Mutating a nanobody against an AlpA family regulator

The starting design is a nanobody that sits against a helical stretch of an AlpA family transcriptional regulator from Tamilnaduibacter salinus and reaches onto neighbouring strands and loops. All structures and outcomes here are computed, not measured, and real binding may differ.

Target: MLKETNTSPHDQTETFLRRHEVEKLTGLGRSTIYLWMRQGHFPRPFKIGPRAVAWKRSSIQAWMDQRGGAA

Starting binder: QVQLVESGGGLVQSGDSLRLSCTASGRTFSIDIMGWYRQAPGKRRELVADIFKGGETFYADSVKGRFTISRDNTKDTVYLQMNSLKPEDTAVYYCNAFDETLFKDYWGKGTQVTVSS

Here is the predicted structure of the unmutated complex.
């Protein structure tokens, strides 16, 4: 049974990522995300609720794009 | 909901040592990172050192080898041992605590460190 692999519906819509999803997408650990964020080297999240923050996928993608061209 | 109380600043001579301490009180359960920032006159506030609850540390390049951050989780207290102080270390030093549940930083009032040549 084959799965469809050549379509990404999220390319056309903004999604919000929680920290665990950001870790999975970027390959960064929690401490690195927080440290680089505090240093101004990683996008900061925004509040989506009183005890909840998220990152825009587009912000994370832009950050990854800037780094993906480097060795 | 979290208050930070700093101590240990002062006026010293180049080459001297100082030890800063900062105690967090209140709803500290979710405090994951404690650390120190500093702001010199006319400059932006900069991160000096961080320490995570698990003991992982980070230091700014300008203080590596001279400053040591440590943390007593049973007292919710962070320390900054500052050795071999230089005039360029002169700044207001701010204690910081980061609450990961609220995703919120708390700041102390700051303590002045002045290093004369």
């Amino acid at each position: 049974m084959l799965k469809e692999t050549n379509t990404s519906p999220h390319d056309q819509t903004e999604t919000f990522l929680r920290r665990h999803e950001v870790e999975k997408l970027t390959g960064l650990g929690r401490s690195t995300i927080y440290l680089w964020m505090r240093q101004g080297h990683f996008p900061r999240p925004f509040k989506i609720g009183p005890r909840a923050v998220a990152w825009k996928r587009s912000s994370i993608q832009a950050w990854m794009d800037q780094r993906g061209g480097a060795a | 909901q979290v208050q930070l109380v700093e101590s240990g600043g002062g006026l010293v001579q180049s080459g001297d040592s100082l030890r800063l301490s900062c105690t967090a009180s209140g709803r500290t359960f979710s405090i994951d990172i404690m650390g120190w920032y500093r702001q010199a006159p006319g400059k932006r506030r900069e991160l000096v050192a961080d320490i995570f609850k698990g003991g992982e540390t980070f230091y700014a390049d300008s203080v590596k080898g001279r400053f040591t951050i440590s943390r007593d989780n049973t007292k919710d207290t962070v320390y900054l041992q500052m050795n071999s102080l230089k005039p360029e270390d002169t700044a207001v030093y701010y204690c910081n605590a980061f609450d990961e549940t609220l995703f919120k930083d708390y700041w102390g009032k700051g303590t002045q460190v002045t290093v004369s040549s």

Numbering is sequential along each chain, not by an antibody scheme. The binder's Asp32 and Glu100 form salt bridges with the target's Arg30, and its Asp50 and Asp105 with Arg38. Its Ile33, Phe52, Phe98 and Phe103 gather around the target's Tyr34. Mutations are always in the binder, and the residues they touch are the target's. Each trial is made from, and compared with, the current lead, initially this design.

Trial 1. In CDR3, Glu100 pairs with Arg30, and Phe103 lies against Tyr34, Met37, Pro45 and Val53. Could you tell me whether glutamate 100 to arginine with phenylalanine 103 to tryptophan is likely to hurt the interaction? Prediction: Yes, it likely does. No reliable binding arrangement emerges. Arg100 may be repelled by Arg30, though the mutations are not separated.

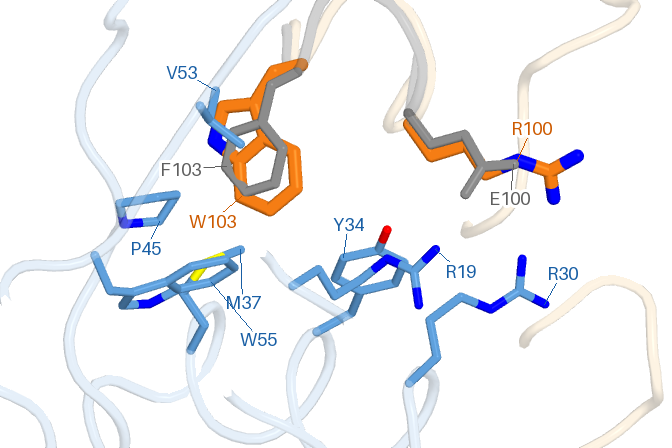
Glu100 to Arg and Phe103 to Trp near Arg30, Tyr34 and Pro45, with old side chains gray, new ones orange and target residues blue. Each close-up shows one of several predicted models, with close polar atoms joined by dashes; the discussion ignores those that don't recur across predictions.

Trial 2. Phe58 in CDR2 touches Leu35 and Gln39, and Leu102 in CDR3 touches Arg51. Do phenylalanine 58 to tryptophan and leucine 102 to tryptophan strengthen or weaken predicted binding? Prediction: They strengthen it, and this becomes the current lead. Trp58 keeps both partners, Trp102 adds Pro50, and the binder's framework residues Tyr37 and Leu47 reach Arg38. The broader rings may cover more surface.

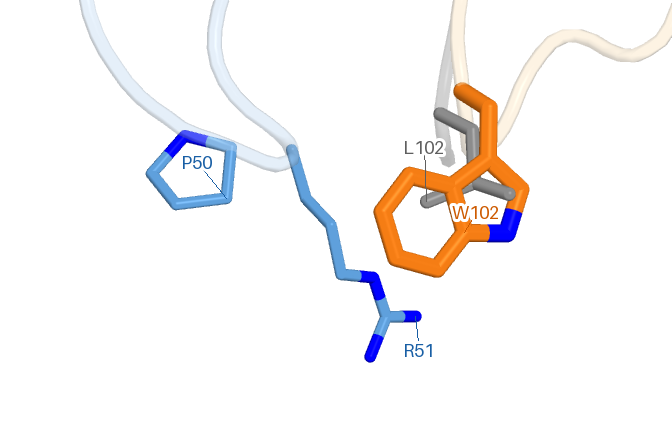
Leu102 to Trp beside Pro50 and Arg51.

Trial 3. Ile33 touches Tyr34 and Arg38, Asp50 and Asp105 pair with Arg38, Asp105 also with Arg44, and Phe103 occupies the hydrophobic patch around Pro45. Briefly: isoleucine 33 to valine, aspartate 50 to glutamate, phenylalanine 103 to tryptophan, aspartate 105 to glutamine, and binding? Prediction: Greatly impaired. The binder's placement becomes uncertain, perhaps because three of Arg38's partners change at once.

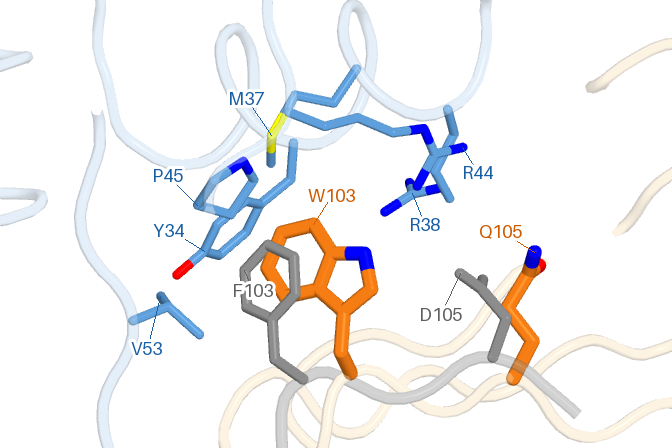
Phe103 to Trp and Asp105 to Gln near Tyr34, Arg38 and Arg44.

Trial 4. Glu100 pairs with Arg19 and Arg30 and hydrogen-bonds to Tyr34, which Phe103 also touches. Could glutamate 100 to valine with phenylalanine 103 to isoleucine cost the binder some predicted grip? Prediction: Yes, the grip loosens. Val100 only rests against Tyr34, and Ile103 keeps just Pro45 and Val53. Lost charge pairing and reduced coverage could both contribute.

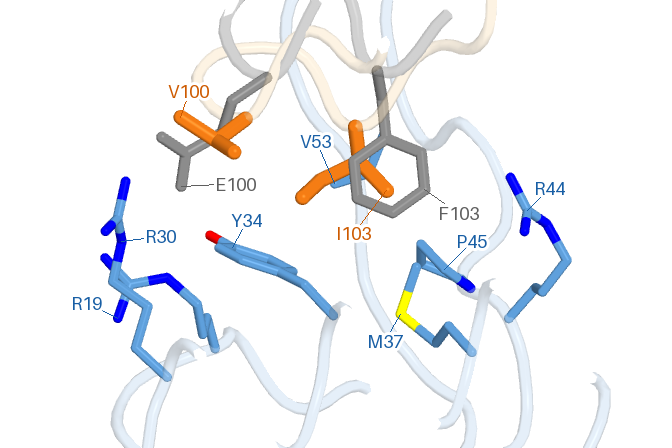
Phe103 to Ile and Glu100 to Val near Arg30, Tyr34 and Pro45.

Trial 5. Lys104 in CDR3 has no lasting contact with the target. Assume lysine 104 to glutamate is introduced: does predicted binding drop? Prediction: No, it stays about level, and the mutation is not kept. Glu104 forms a salt bridge with Lys47, while the binder's Ile33 loses Tyr34. A salt bridge at the rim may add little because water competes for both charges.

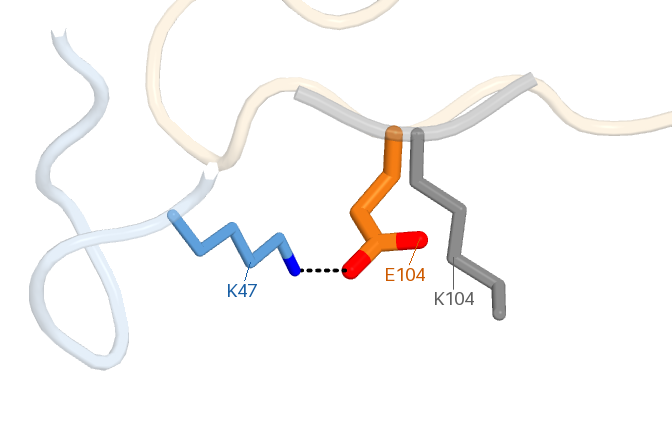
Lys104 to Glu beside Lys47.

Trial 6. Asp32 in CDR1 pairs with Arg30. If you try aspartate 32 to glutamate, what would you anticipate for binding? Prediction: An improvement, making this the current lead. Glu32 keeps the salt bridge and also lies against Arg30. The extra methylene probably gives the same charge a more comfortable reach.

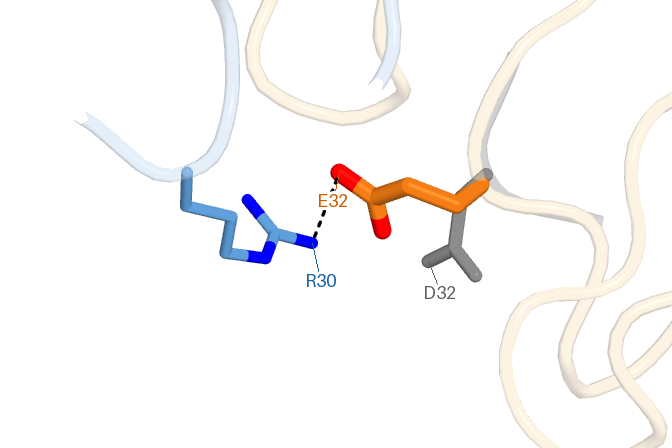
Asp32 to Glu beside Arg30.

Trial 7. Trp58 touches Leu35 and Gln39, Asn96 hydrogen-bonds to Arg38, Thr101 meets Arg51, and Phe103 covers the hydrophobic patch. Are tryptophan 58 to tyrosine, asparagine 96 to glycine, threonine 101 to glutamine and phenylalanine 103 to glutamine likely to hurt the interaction? Prediction: Yes, probably severely. Tyr58 loses Gln39, Gly96 and Gln101 only graze their partners, and Gln103 loses Tyr34 and Met37. These losses likely add up.

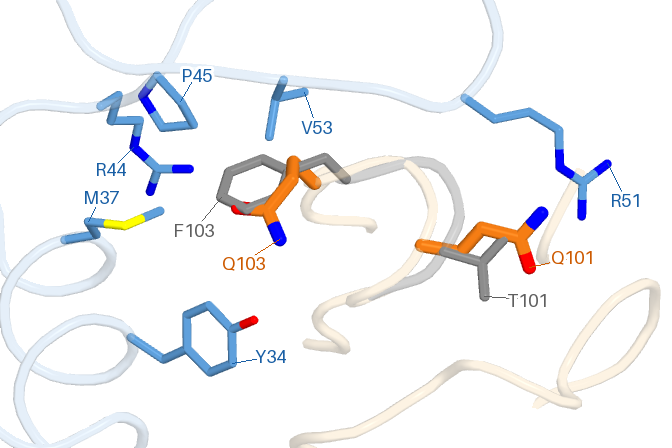
Phe103 to Gln and Thr101 to Gln near Tyr34, Pro45 and Arg51.

Trial 8. Trp58 and Phe98 rest on the same helix, at Leu35 and Tyr34 respectively. Do tryptophan 58 to asparagine and phenylalanine 98 to aspartate strengthen or weaken predicted binding? Prediction: They weaken it sharply. The model cannot place the binder confidently. Small polar side chains probably cannot replace the rings' nonpolar surface.

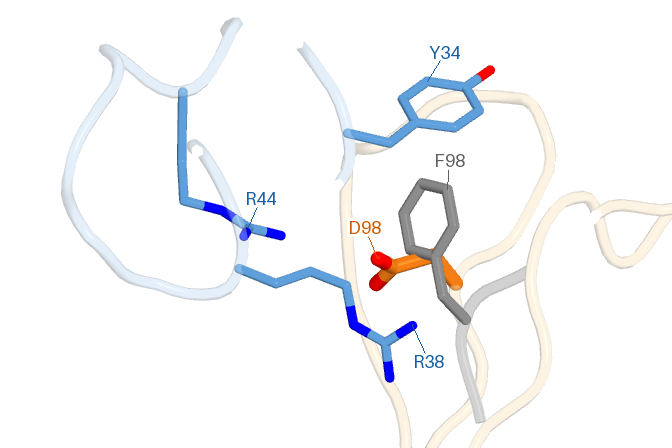
Phe98 to Asp near Tyr34, Arg38 and Arg44.

Trial 9. Phe52 in CDR2 touches Ser31 and Tyr34, and Phe98 also meets Tyr34. Briefly: phenylalanine 52 to alanine, phenylalanine 98 to tryptophan, and binding? Prediction: Impaired. Trp98 adds Met37 and Arg38, but Ala52 hardly reaches the target, and the binder's Tyr37 loses its hydrogen bond to the Arg38 backbone. The missing ring may outweigh the enlarged one, or Trp98 may shift the fit.

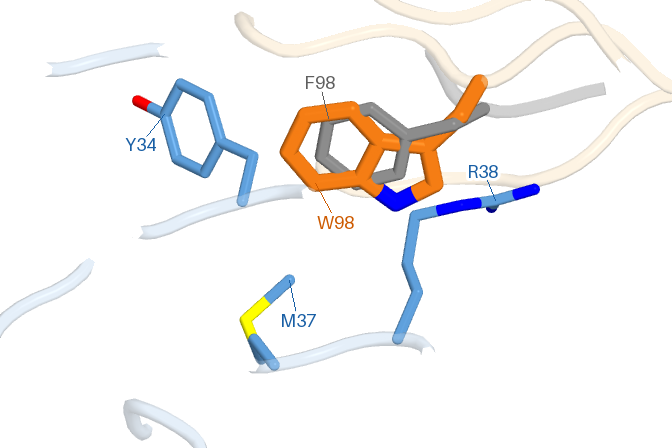
Phe98 to Trp near Tyr34, Met37 and Arg38.

Trial 10. Glu100 holds Arg30 and Tyr34, with Phe103 on the adjoining patch. Could glutamate 100 to valine with phenylalanine 103 to tyrosine cost some predicted grip? Prediction: Yes, a great deal. Tyr103 keeps the old partners and adds Trp55, but Val100 forms neither salt bridge nor hydrogen bond. Losing the acid is a likely cause, though the contacts do not explain the size of the drop.

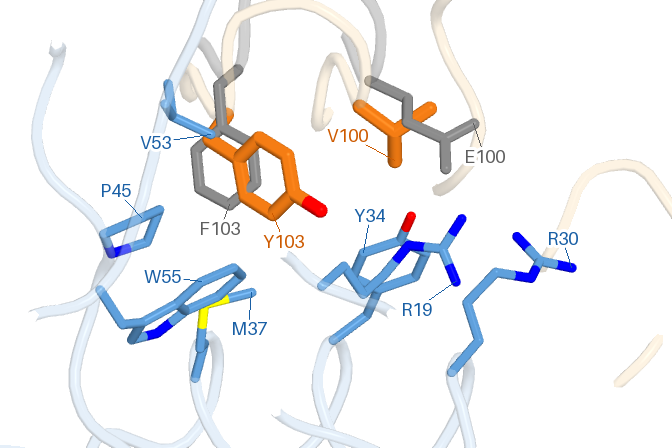
Phe103 to Tyr and Glu100 to Val near Arg30, Tyr34 and Trp55.

Trial 11. Trp102 lies against Pro50 and Arg51, and its backbone hydrogen-bonds to Lys47. Assume tryptophan 102 to leucine is introduced: does predicted binding drop? Prediction: No, it stays about level, and the current lead keeps Trp102. Leu102 loses Pro50 but retains the rest. The ring seems dispensable here, suggesting that Trp58 mattered more in trial 2.

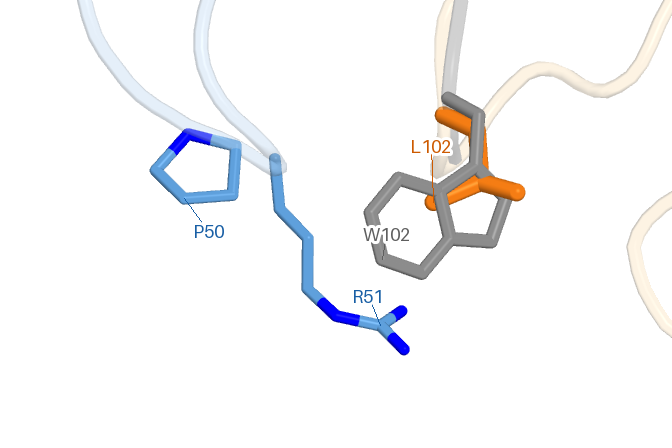
Trp102 to Leu beside Pro50 and Arg51.

Trial 12. Glu32 pairs with Arg30, and Phe103 covers the hydrophobic patch. If you try glutamate 32 to glutamine with phenylalanine 103 to methionine, what would you anticipate for binding? Prediction: A decline. Neutral Gln32 gives up the salt bridge and touches Tyr34 instead, while Met103 loses Met37. Either loss could be responsible.

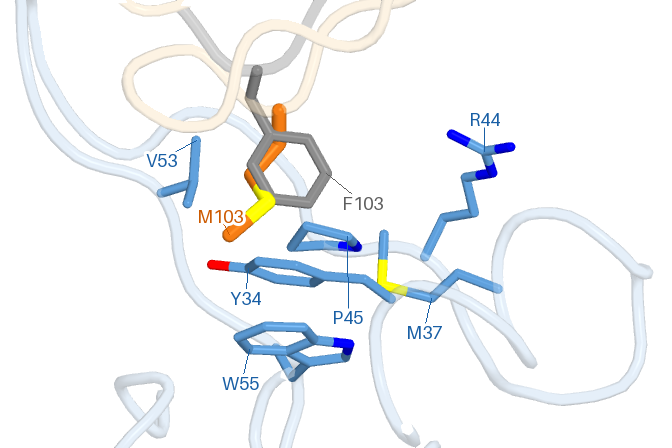
Phe103 to Met near Tyr34, Met37, Pro45 and Val53.

Trial 13. Ile33 and Asn96 contact Arg38, Trp58 touches Leu35 and Gln39, and Phe103 reaches Pro45. Are isoleucine 33 to phenylalanine, tryptophan 58 to tyrosine, asparagine 96 to serine and phenylalanine 103 to glycine likely to hurt the interaction? Prediction: Yes, probably severely. No dependable arrangement is found. Glycine would leave the hydrophobic patch bare, one of several possible causes.

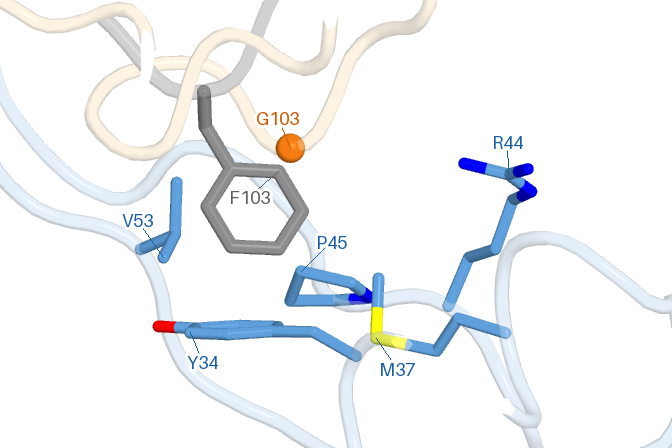
Phe103 to Gly near Tyr34, Met37, Pro45 and Val53.

Trial 14. Asp50 and Asp105 pair with Arg38, Glu100 pairs with Arg30, and Glu56 hydrogen-bonds to Ser31. Do aspartate 50 to isoleucine, glutamate 56 to lysine, glutamate 100 to lysine and aspartate 105 to glutamate strengthen or weaken predicted binding? Prediction: They weaken it greatly. The binder has no convincing placement. Removing acids and adding lysines probably suits this arginine-rich surface poorly.

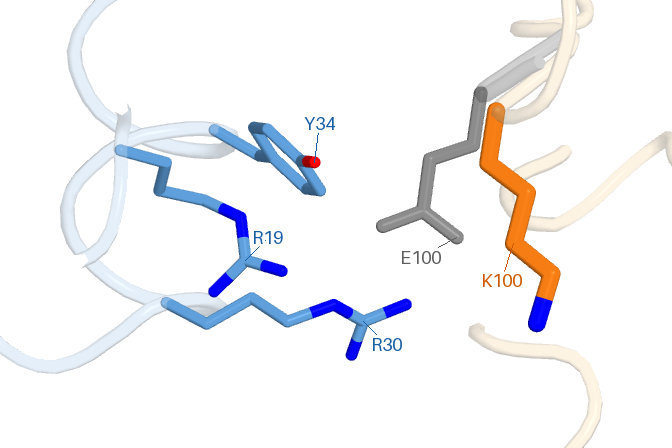
Glu100 to Lys near Arg19, Arg30 and Tyr34, overlaid on the earlier design's pose.

Trial 15. Asp50 and Asn96 hold Arg38, Phe98 touches Tyr34, and Trp102 meets Pro50 and Arg51. Briefly: aspartate 50 to asparagine, asparagine 96 to glutamate, phenylalanine 98 to histidine, tryptophan 102 to phenylalanine, and binding? Prediction: Heavily impaired. The modelled complex is too uncertain to read. Since position 102 tolerates leucine, the changes around Arg38 and Tyr34 are likelier causes.

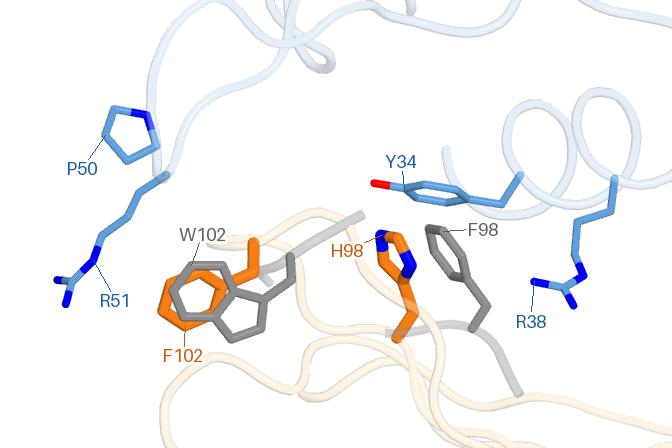
Trp102 to Phe and Phe98 to His near Tyr34, Arg38 and Arg51.

Trial 16. The binder's Met34 grazes Arg38, its Phe98, Glu100 and Phe103 touch Tyr34, and Glu100 pairs with Arg30. Could methionine 34 to leucine, phenylalanine 98 to leucine, glutamate 100 to lysine and phenylalanine 103 to tyrosine cost some predicted grip? Prediction: Yes, much of it. Leu34 makes no regular contact, Leu98 adds Arg38 and Tyr103 adds Trp55, but Lys100 only brushes Tyr34. Reversing the charge beside Arg30 may outweigh the added packing.

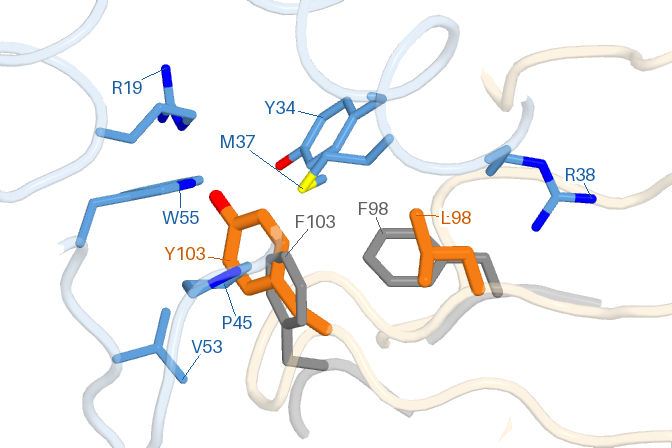
Phe103 to Tyr and Phe98 to Leu near Tyr34, Arg38 and Trp55.

Trial 17. Glu56 hydrogen-bonds to Ser31, Thr57 has no lasting contact, Glu100 holds Arg30 and Tyr34, and Phe103 covers the patch. Assume glutamate 56 to tyrosine, threonine 57 to isoleucine, glutamate 100 to aspartate and phenylalanine 103 to tryptophan are introduced: does predicted binding drop? Prediction: No, it rises, and all four enter the current lead. Tyr56 grazes Leu35 and Ile57 stays clear. Asp100 preserves the glutamate's contacts, while Trp103 adds Trp55. A larger ring with the nearby acids intact may help, unlike in trials 1 and 3, but no mutation is isolated.

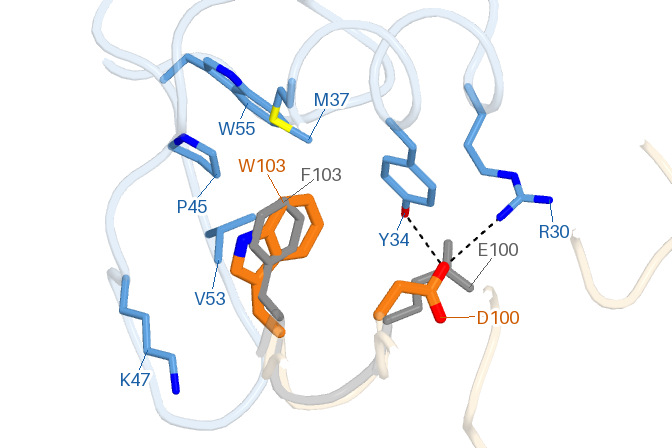
Phe103 to Trp and Glu100 to Asp near Arg30, Tyr34 and Trp55.

Trial 18. Phe98 rests against Tyr34. If you try phenylalanine 98 to arginine, what would you anticipate for binding? Prediction: A steep decline. This mutation alone leaves the binder without a credible placement. It removes a ring from Tyr34 and probably brings positive charge too close to Arg38 and Arg44.

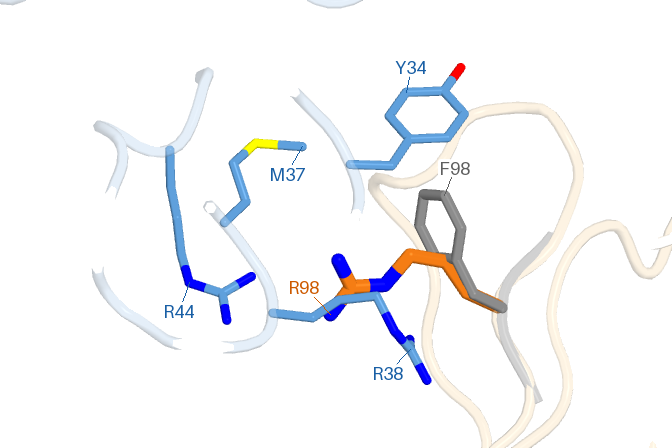
Phe98 to Arg near Tyr34, Arg38 and Arg44, overlaid on the earlier design's pose.

Trial 19. Glu32 holds Arg30 and Tyr34, Trp58 touches Leu35 and Gln39, Trp102 meets Lys47, Pro50 and Arg51, and Trp103 covers the patch. Are glutamate 32 to aspartate, tryptophan 58 to phenylalanine, tryptophan 102 to serine and tryptophan 103 to phenylalanine likely to hurt the interaction? Prediction: Yes, probably severely. Phe103 keeps the same partners, but Asp32 loses Tyr34, Phe58 loses Gln39, and Ser102 only skims the target. Shrinking all four probably sheds too much packing.

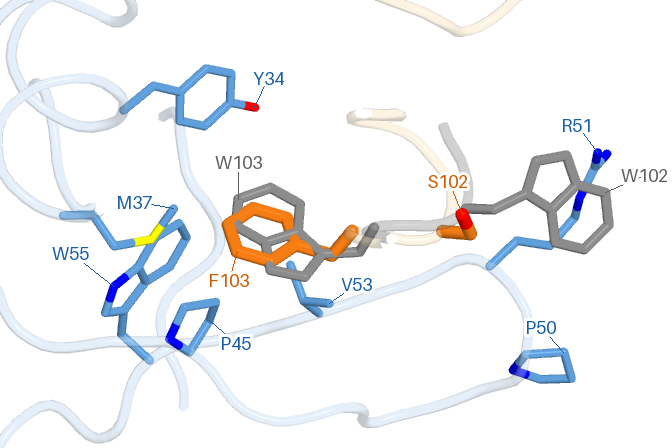
Trp103 to Phe and Trp102 to Ser near Tyr34, Pro50 and Arg51.

The best design comes from trial 17, carrying Glu32, Tyr56, Ile57, Trp58, Asp100, Trp102 and Trp103. Its predicted binding is far better than the start's, with moderate confidence in the interface.

Final binder: QVQLVESGGGLVQSGDSLRLSCTASGRTFSIEIMGWYRQAPGKRRELVADIFKGGYIWYADSVKGRFTISRDNTKDTVYLQMNSLKPEDTAVYYCNAFDDTWWKDYWGKGTQVTVSS

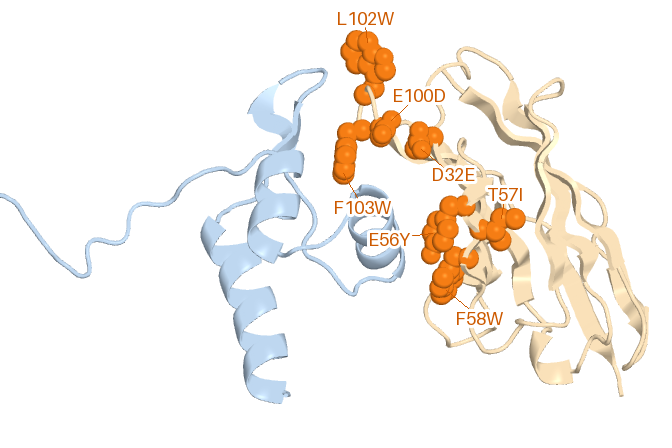
The final complex, with the target pale blue, the binder pale orange and side chains that differ from the start as orange spheres.

The predictions favor acids facing the target's arginines: glutamate at binder position 32 and an acid at 100 for Arg30, and Asp50 and Asp105, supported by Asn96, for Arg38. Around the target's Tyr34 they favor the binder's Ile33, Phe52 and Phe98, with a large aromatic at 103 spanning Met37, Pro45, Val53 and Trp55. Tryptophan at 58 suits Leu35 and Gln39, while 102 accepts leucine or tryptophan.

They disfavor positive charge at binder positions 98 and 100, removing the acids that pair with arginines, and small or polar replacements for the central rings. Much of this rests on combined mutations, so the clearest single lessons are glutamate over aspartate at 32 and no arginine at 98.